Q: Which surface of the target does this binder cover?

A: It covers one face of a helix in a DUF469 domain-containing protein from Alteromonadales, along with neighbouring strands and loops. The surface mixes hydrophobic and acidic side chains. All structures and binding effects here are predicted, not measured.

Q: The target sequence is: MSEQPTRNKRLQKKMYLGEWAILGFEFSFKLTEASDEQYELFFNSLEELVNTEELYISLDNNSESFEGSVTSAQRYGNATEEDRAAIEALLNKHSIVSEVKVGGLVDAFYEM

The starting minibinder, 75 residues long, is: SNWEKRVEYDEAEDPNRPSRMTLYAYDEDGNRYVLLAKEVPPRASKLQIRVAFAQLAFQWDELVYELADALEAAQ

Co-folded model of the target and the binder:
């Protein structure tokens, strides 16, 4: 099969395939009832991590149960094992957080 | 880029109506751009308000990047 290198590469890039596949991961946790100050401390820490590690984080919740996903802020960048460790460490650091689960790296475009 | 982030929470006077939370970006010249807004449910708890703020703040880098790209394309 003969493919035009430029056209094939361009399509793969547009579809996040091959060399342009990106990795991300999901995580979950629960929050306990807490003071306003404790909530602010936790969410400010998450915001700081997002900014300093250049991550895109999506966070959703149903009552006290939270589910999140992480990708790199760079379009074709990958979340890494170091990013997984950073999220897990942050979540375990705060006493208002429990039931921490951090998923493995998966294809962010097709598997999340 | 030298964008300044600001989040404003406009609490509804009627507690049965949703409130509005808006993420703004300011450029170096002081021009203001609305990046995203969301409704906060009526009678939201403090946790719900903190989550809404976080959800907006987490999107800052992506939204500012898209804004900057759009402004450059418009020339």
């Amino acid at each position: 099969m003969s493919e035009q290198p430029t056209r094939n590469k361009r399509l793969q890039k547009k579809m996040y395939l091959g060399e342009w596949a990106i990795l991300g991961f999901e995580f979950s946790f629960k929050l306990t009832e807490a003071s306003d100050e404790q909530y602010e401390l936790f969410f400010n820490s998450l915001e700081e991590l997002v900014n300093t590690e250049e991550l895109y984080i999506s966070l959703d919740n149903n009552s006290e149960s939270f589910e999140g996903s992480v990708t790199s802020a760079q379009r074709y960048g990958n979340a890494t094992e170091e990013d997984r460790a950073a999220i897990e460490a942050l979540l375990n650091k705060h006493s208002i957080v429990s039931e921490v689960k951090v998923g493995g790296l998966v294809d962010a475009f097709y598997e999340m | 880029s030298n964008w300044e982030k600001r989040v404003e929470y406009d609490e509804a006077e009627d507690p049965n109506r949703p409130s509005r939370m808006t993420l703004y970006a300011y450029d170096e010249d002081g021009n203001r751009y609305v990046l995203l807004a969301k409704e906060v449910p009526p009678r939201a708890s403090k946790l719900q308000i903190r989550v809404a703020f976080a959800q907006l703040a987490f999107q800052w880098d992506e939204l500012v990047y898209e804004l900057a790209d759009a402004l450059e394309a418009a020339q």

What does A54L do in the binder's helix?

A: The modelled interface deteriorates. The binder's A54 rests against target F43, and with leucine there is no reliable predicted pose. The space probably suits a small side chain.

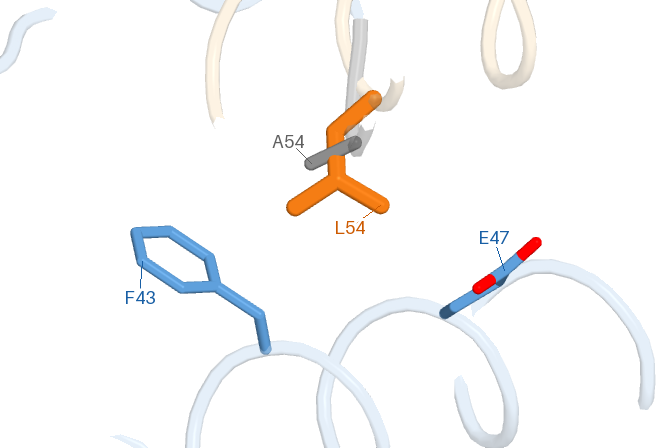
A54L beside target F43 and E47, with the old side chain gray, the new one orange and target residues blue. Dashes in these pictures mark polar contacts in a single prediction; the description keeps to bonds found in a majority of the models.

Q: What about Q55Y/A57H?

A: The modelled interface deteriorates sharply. In the start, Q55 hydrogen-bonds to the backbone of target L59, and A57 lies against target E47. The mutant cannot be placed with confidence. The rings may cost that bond or crowd the surface, but their effects cannot be separated.

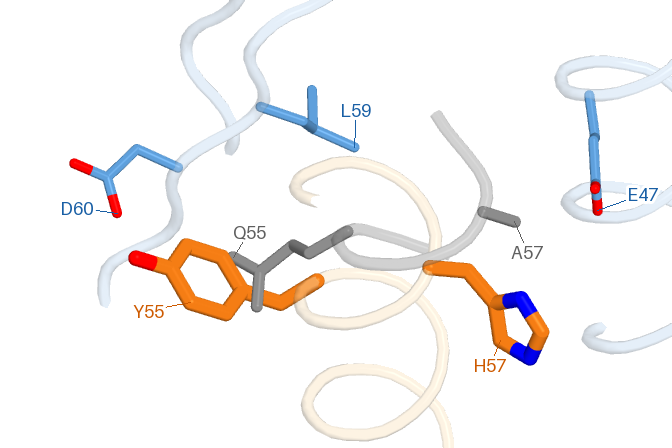
Q55Y/A57H with target E47, L59 and D60.

Q: How does L47D/F53R fare?

A: It brings a large deterioration in the modelled interface. Binder L47 contacts target Y39 and F43, while binder F53 only grazes target E47. No dependable pose emerges for the mutant. A carboxylate would plausibly suit that aromatic patch poorly, though this pair does not isolate it.

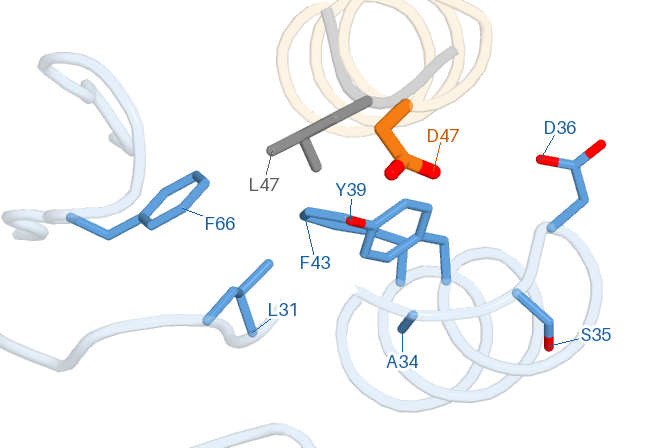
L47D laid onto the earlier design's pose, near target D36, Y39, F43 and F66.

Q: And R50E/F53L?

A: The modelled interface deteriorates, so the start remains the running best. Binder R50 lies against target E40 and F43, forming a salt bridge with E40. The mutant's placement is uncertain. Reversing the charge could turn attraction into repulsion, and F53L may also contribute.

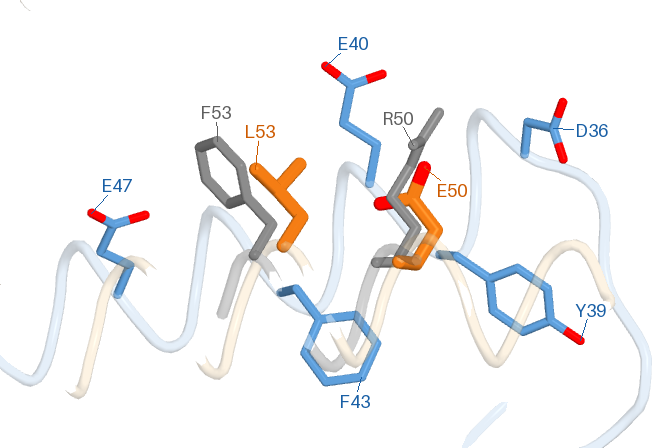
R50E/F53L with target E40, F43 and E47.

Q: What happens with E62R?

A: The modelled interface improves, and this mutant becomes the running best. Both glutamate and arginine lean on target Y56, so the contacts do not explain the gain. A positive charge may better complement this generally acidic surface.

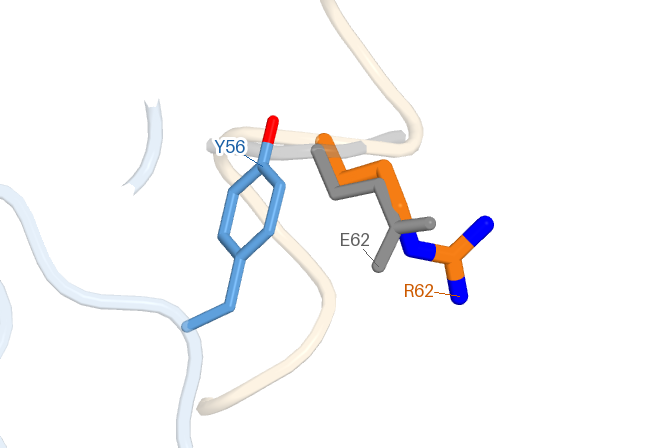
E62R beside target Y56.

Q: With R62 carried forward, what does L47H do?

A: The modelled interface deteriorates greatly. Leucine offers a nonpolar surface to target Y39 and F43, whereas histidine leaves the pose unresolved. Its flat, more polar ring is probably a poor substitute.

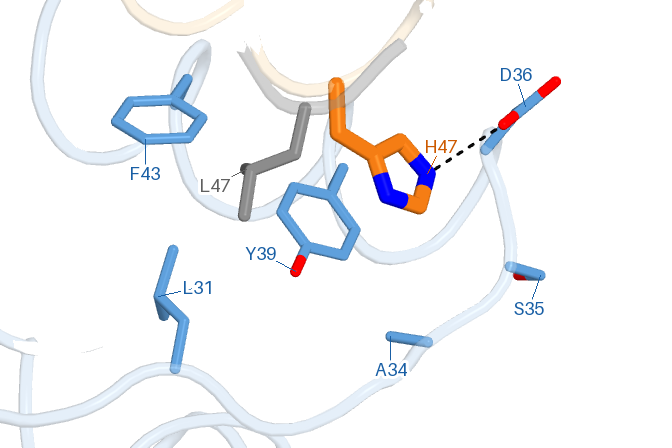
L47H near target D36, Y39 and F43.

Q: What comes of Q55F?

A: A steep deterioration of the modelled interface follows, with no trustworthy pose. Glutamine's amide can hydrogen-bond to the backbone of target L59, and a phenyl ring cannot. The loss of that bond, the added bulk, or both may be responsible.

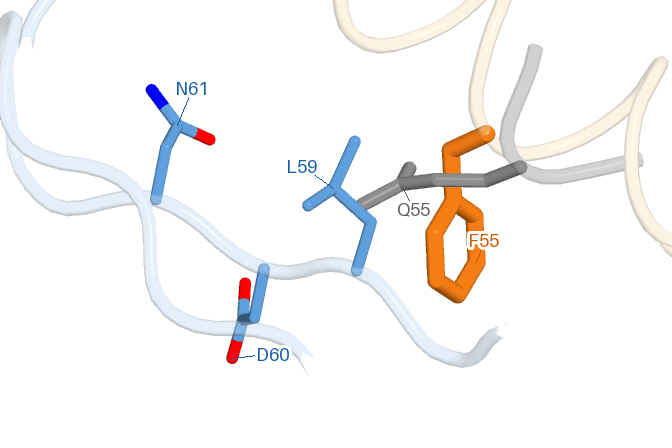
Q55F with target L59, D60 and N61.

Q: How about K46H/V51Y?

A: Here the modelled interface deteriorates markedly. Binder K46 forms a salt bridge with target D36, and binder V51 nestles against target F43 and F66. The mutant's contacts are uncertain. A mostly neutral histidine could weaken the charge pair and tyrosine could overfill the hydrophobic site, but neither is tested alone.

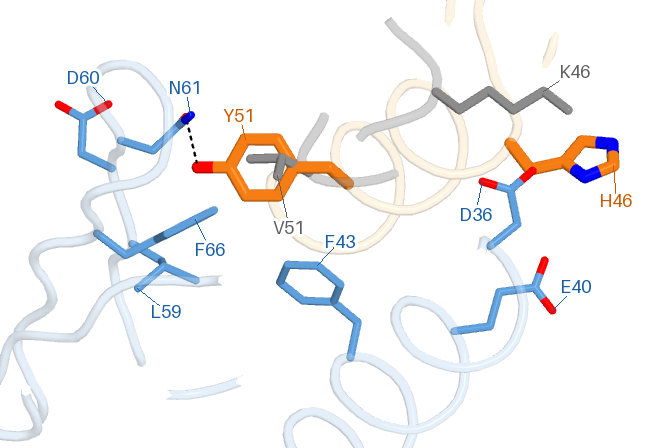
K46H/V51Y with target D36, F43, L59 and F66.

Q: What is the effect of L47V?

A: The modelled interface again deteriorates greatly, and the binder cannot be positioned reliably. Valine is hydrophobic but shorter, so it may not reach target Y39 and F43 as leucine does. Its branching near the backbone also suits a helix less well. Nonpolar character alone seems insufficient here.

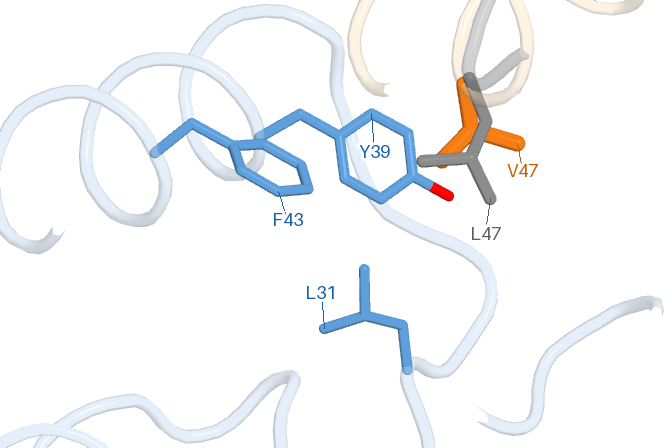
L47V near target L31, Y39 and F43.

Q: And A54H?

A: This substitution makes the modelled interface deteriorate severely. Alanine's methyl group fits against target F43, while histidine yields no convincing pose. Together with A54L, this suggests that the helices approach too closely for a bulky side chain.

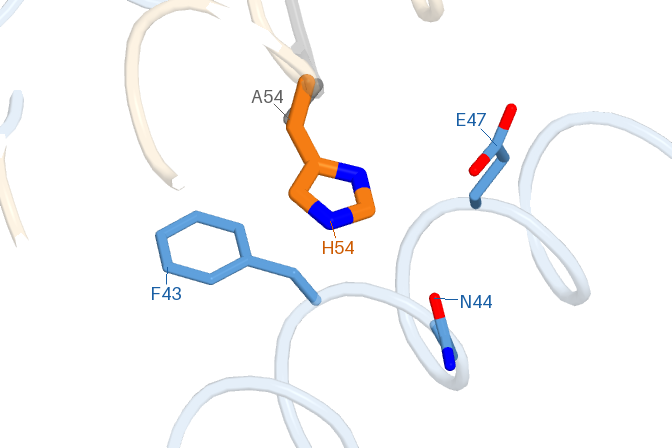
A54H with target F43, N44 and E47.

Q: What does Q55H/F58M give?

A: The modelled interface deteriorates substantially. Yet binder H55 keeps the backbone hydrogen bond to target L59 and also presses against that residue. Like F58, binder M58 touches target L46, E47, V50, I57 and L59. Elsewhere, binder Q59 gains contact with target Y56, and binder K46 stops packing against target D36. These modest shifts do not explain so large a loss.

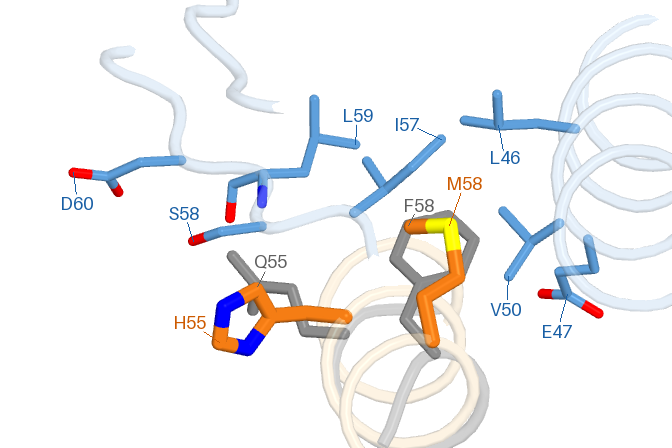
Q55H/F58M with target L46, E47, V50, I57 and L59.

Q: How does D61P turn out?

A: The modelled interface improves greatly, and P61 joins R62 in the running best. Aspartate only brushes target N51, whereas proline sits against target V50. Binder R62 gains hydrogen bonds to target T71 and the S72 backbone, and binder Q59 meets target Y56. Proline usually disrupts helices, but here it may adjust the local geometry favorably while replacing a charge with a nonpolar ring.

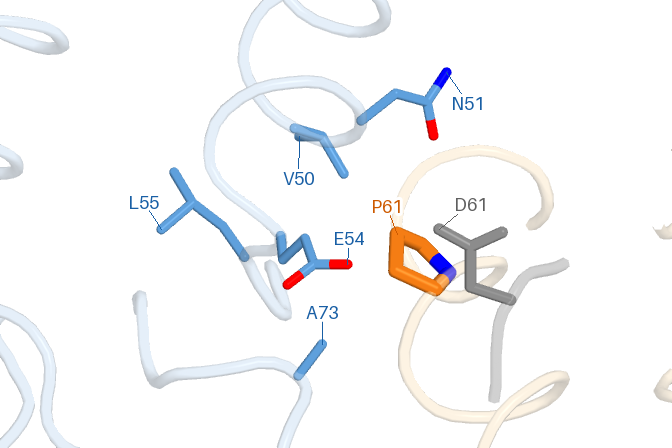
D61P near target V50, N51, E54 and L55.

Q: From there, what about R50I/P61Q?

A: The modelled interface deteriorates. Binder I50 touches target Y39, E40 and F43 but lacks arginine's salt bridge to E40 and hydrogen bond to N44. Binder Q61 trades the contact with target V50 for a hydrogen bond to the L55 backbone, and the contacts just gained by binder Q59 and R62 disappear. Binder Y65 now meets target Y56, and binder D69 forms a salt bridge with target R75, apparently without compensating. Either substitution could drive the loss.

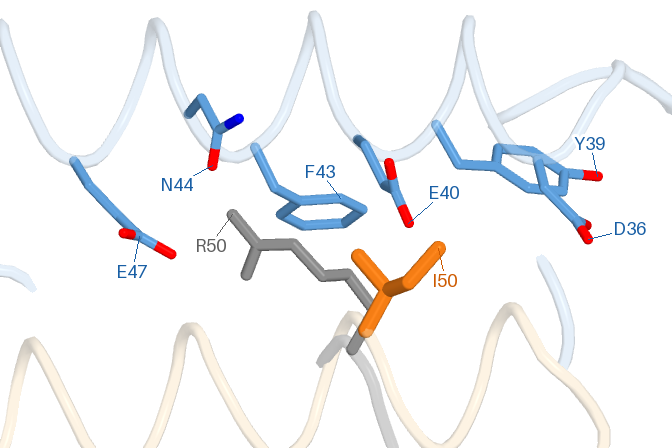
R50I with target Y39, E40, F43 and N44.

Q: What does Y65W do?

A: With tryptophan, the modelled interface deteriorates. From the binder's helix, Y65 hydrogen-bonds to target E54 and lies against the loop residues E54, A73 and Q74. W65 holds no consistent contact, suggesting that tyrosine's hydroxyl and smaller ring fit these loops better.

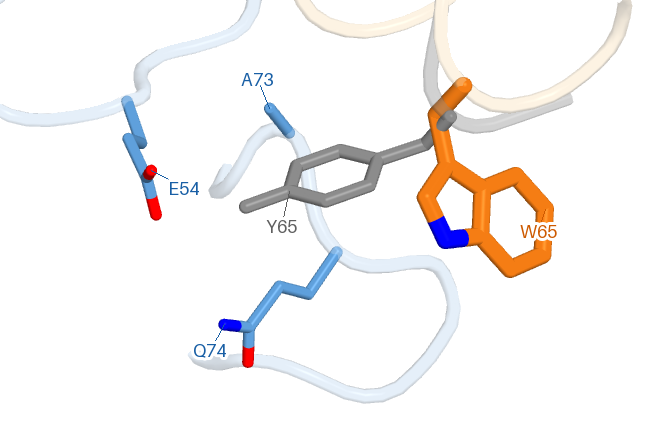
Y65W beside target E54, A73 and Q74.

Q: And A57M/R62A?

A: The result is a large deterioration of the modelled interface. Binder M57 still touches target E47, as alanine does. Binder A62, however, scarcely reaches target Y56 and A73 and loses arginine's hydrogen bonds to T71 and S72. Binder Y65 also stops packing against target E54. Removing arginine is a plausible cause, although methionine may share the blame.

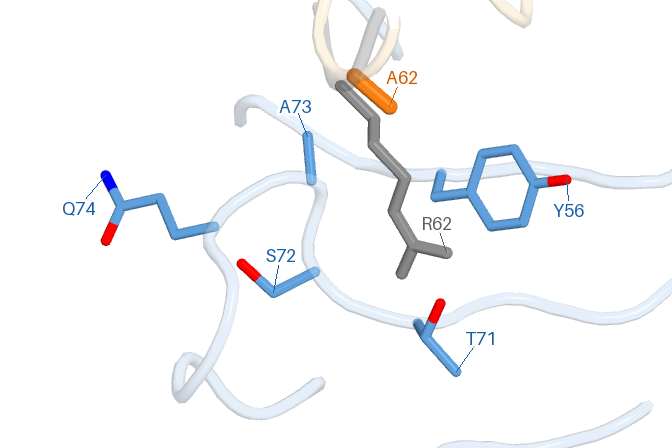
R62A with target Y56, T71, S72 and A73.

Q: What happens with F53R/F58L?

A: The modelled interface improves, and both substitutions enter the running best. Binder R53, like phenylalanine, only skims target E47. Binder L58 keeps the contacts with target L46, E47, V50, I57 and L59 and adds a backbone-to-backbone hydrogen bond with I57. Binder Q55 also gains packing against target L59. Leucine may let the helix settle closer, and arginine may suit the acidic surroundings, but neither can be credited alone.

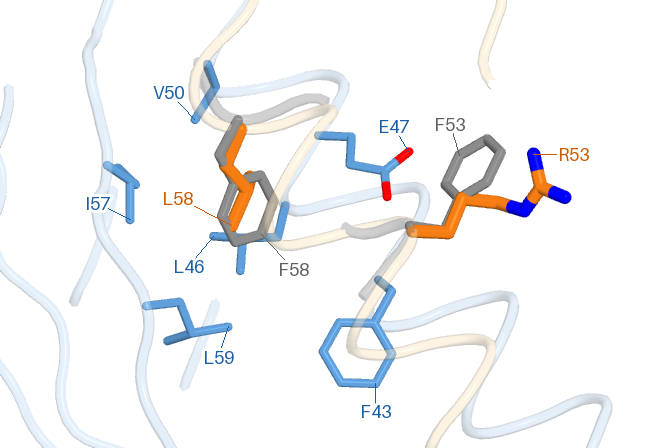
F53R/F58L with target L46, E47, V50, I57 and L59.

Q: Which design is best overall?

A: The one carrying F53R/F58L/D61P/E62R. Its modelled interface is confidently predicted and greatly improved over the start. Its sequence is: SNWEKRVEYDEAEDPNRPSRMTLYAYDEDGNRYVLLAKEVPPRASKLQIRVARAQLALQWPRLVYELADALEAAQ

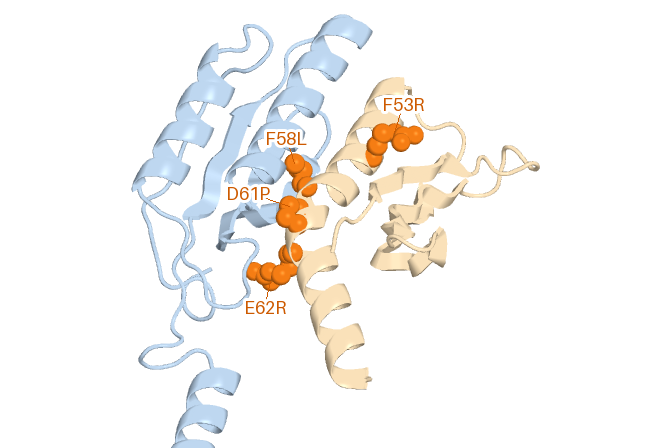
The whole final complex, with the target pale blue, the binder pale orange and side chains that differ from the start as orange spheres.

Q: What does this target want from a binder?

A: The predictions favor a helix with closely fitted nonpolar side chains: L47 against target Y39, V51 against target F43 and F66, a small A54 against target F43, and L58 between the target's helix and strand, tested only alongside R53. Binder P61 extends this face to target V50.

Around that core, they favor positive K46 and R50 facing target D36, E40 and E47, with Q55 bonding to the backbone of target L59. Further along, binder R62 reaches target Y56, T71, S72 and A73, binder Q59 bonds to target Y56, and binder Y65 bonds to target E54.

On the binder, the predictions argue against bulk at position 54, a shorter or polar residue at 47, aromatic rings at 55, acidic residues at 61 and 62, and tryptophan at 65. They also favor keeping K46, R50, V51 and A57, though that evidence comes only from paired substitutions.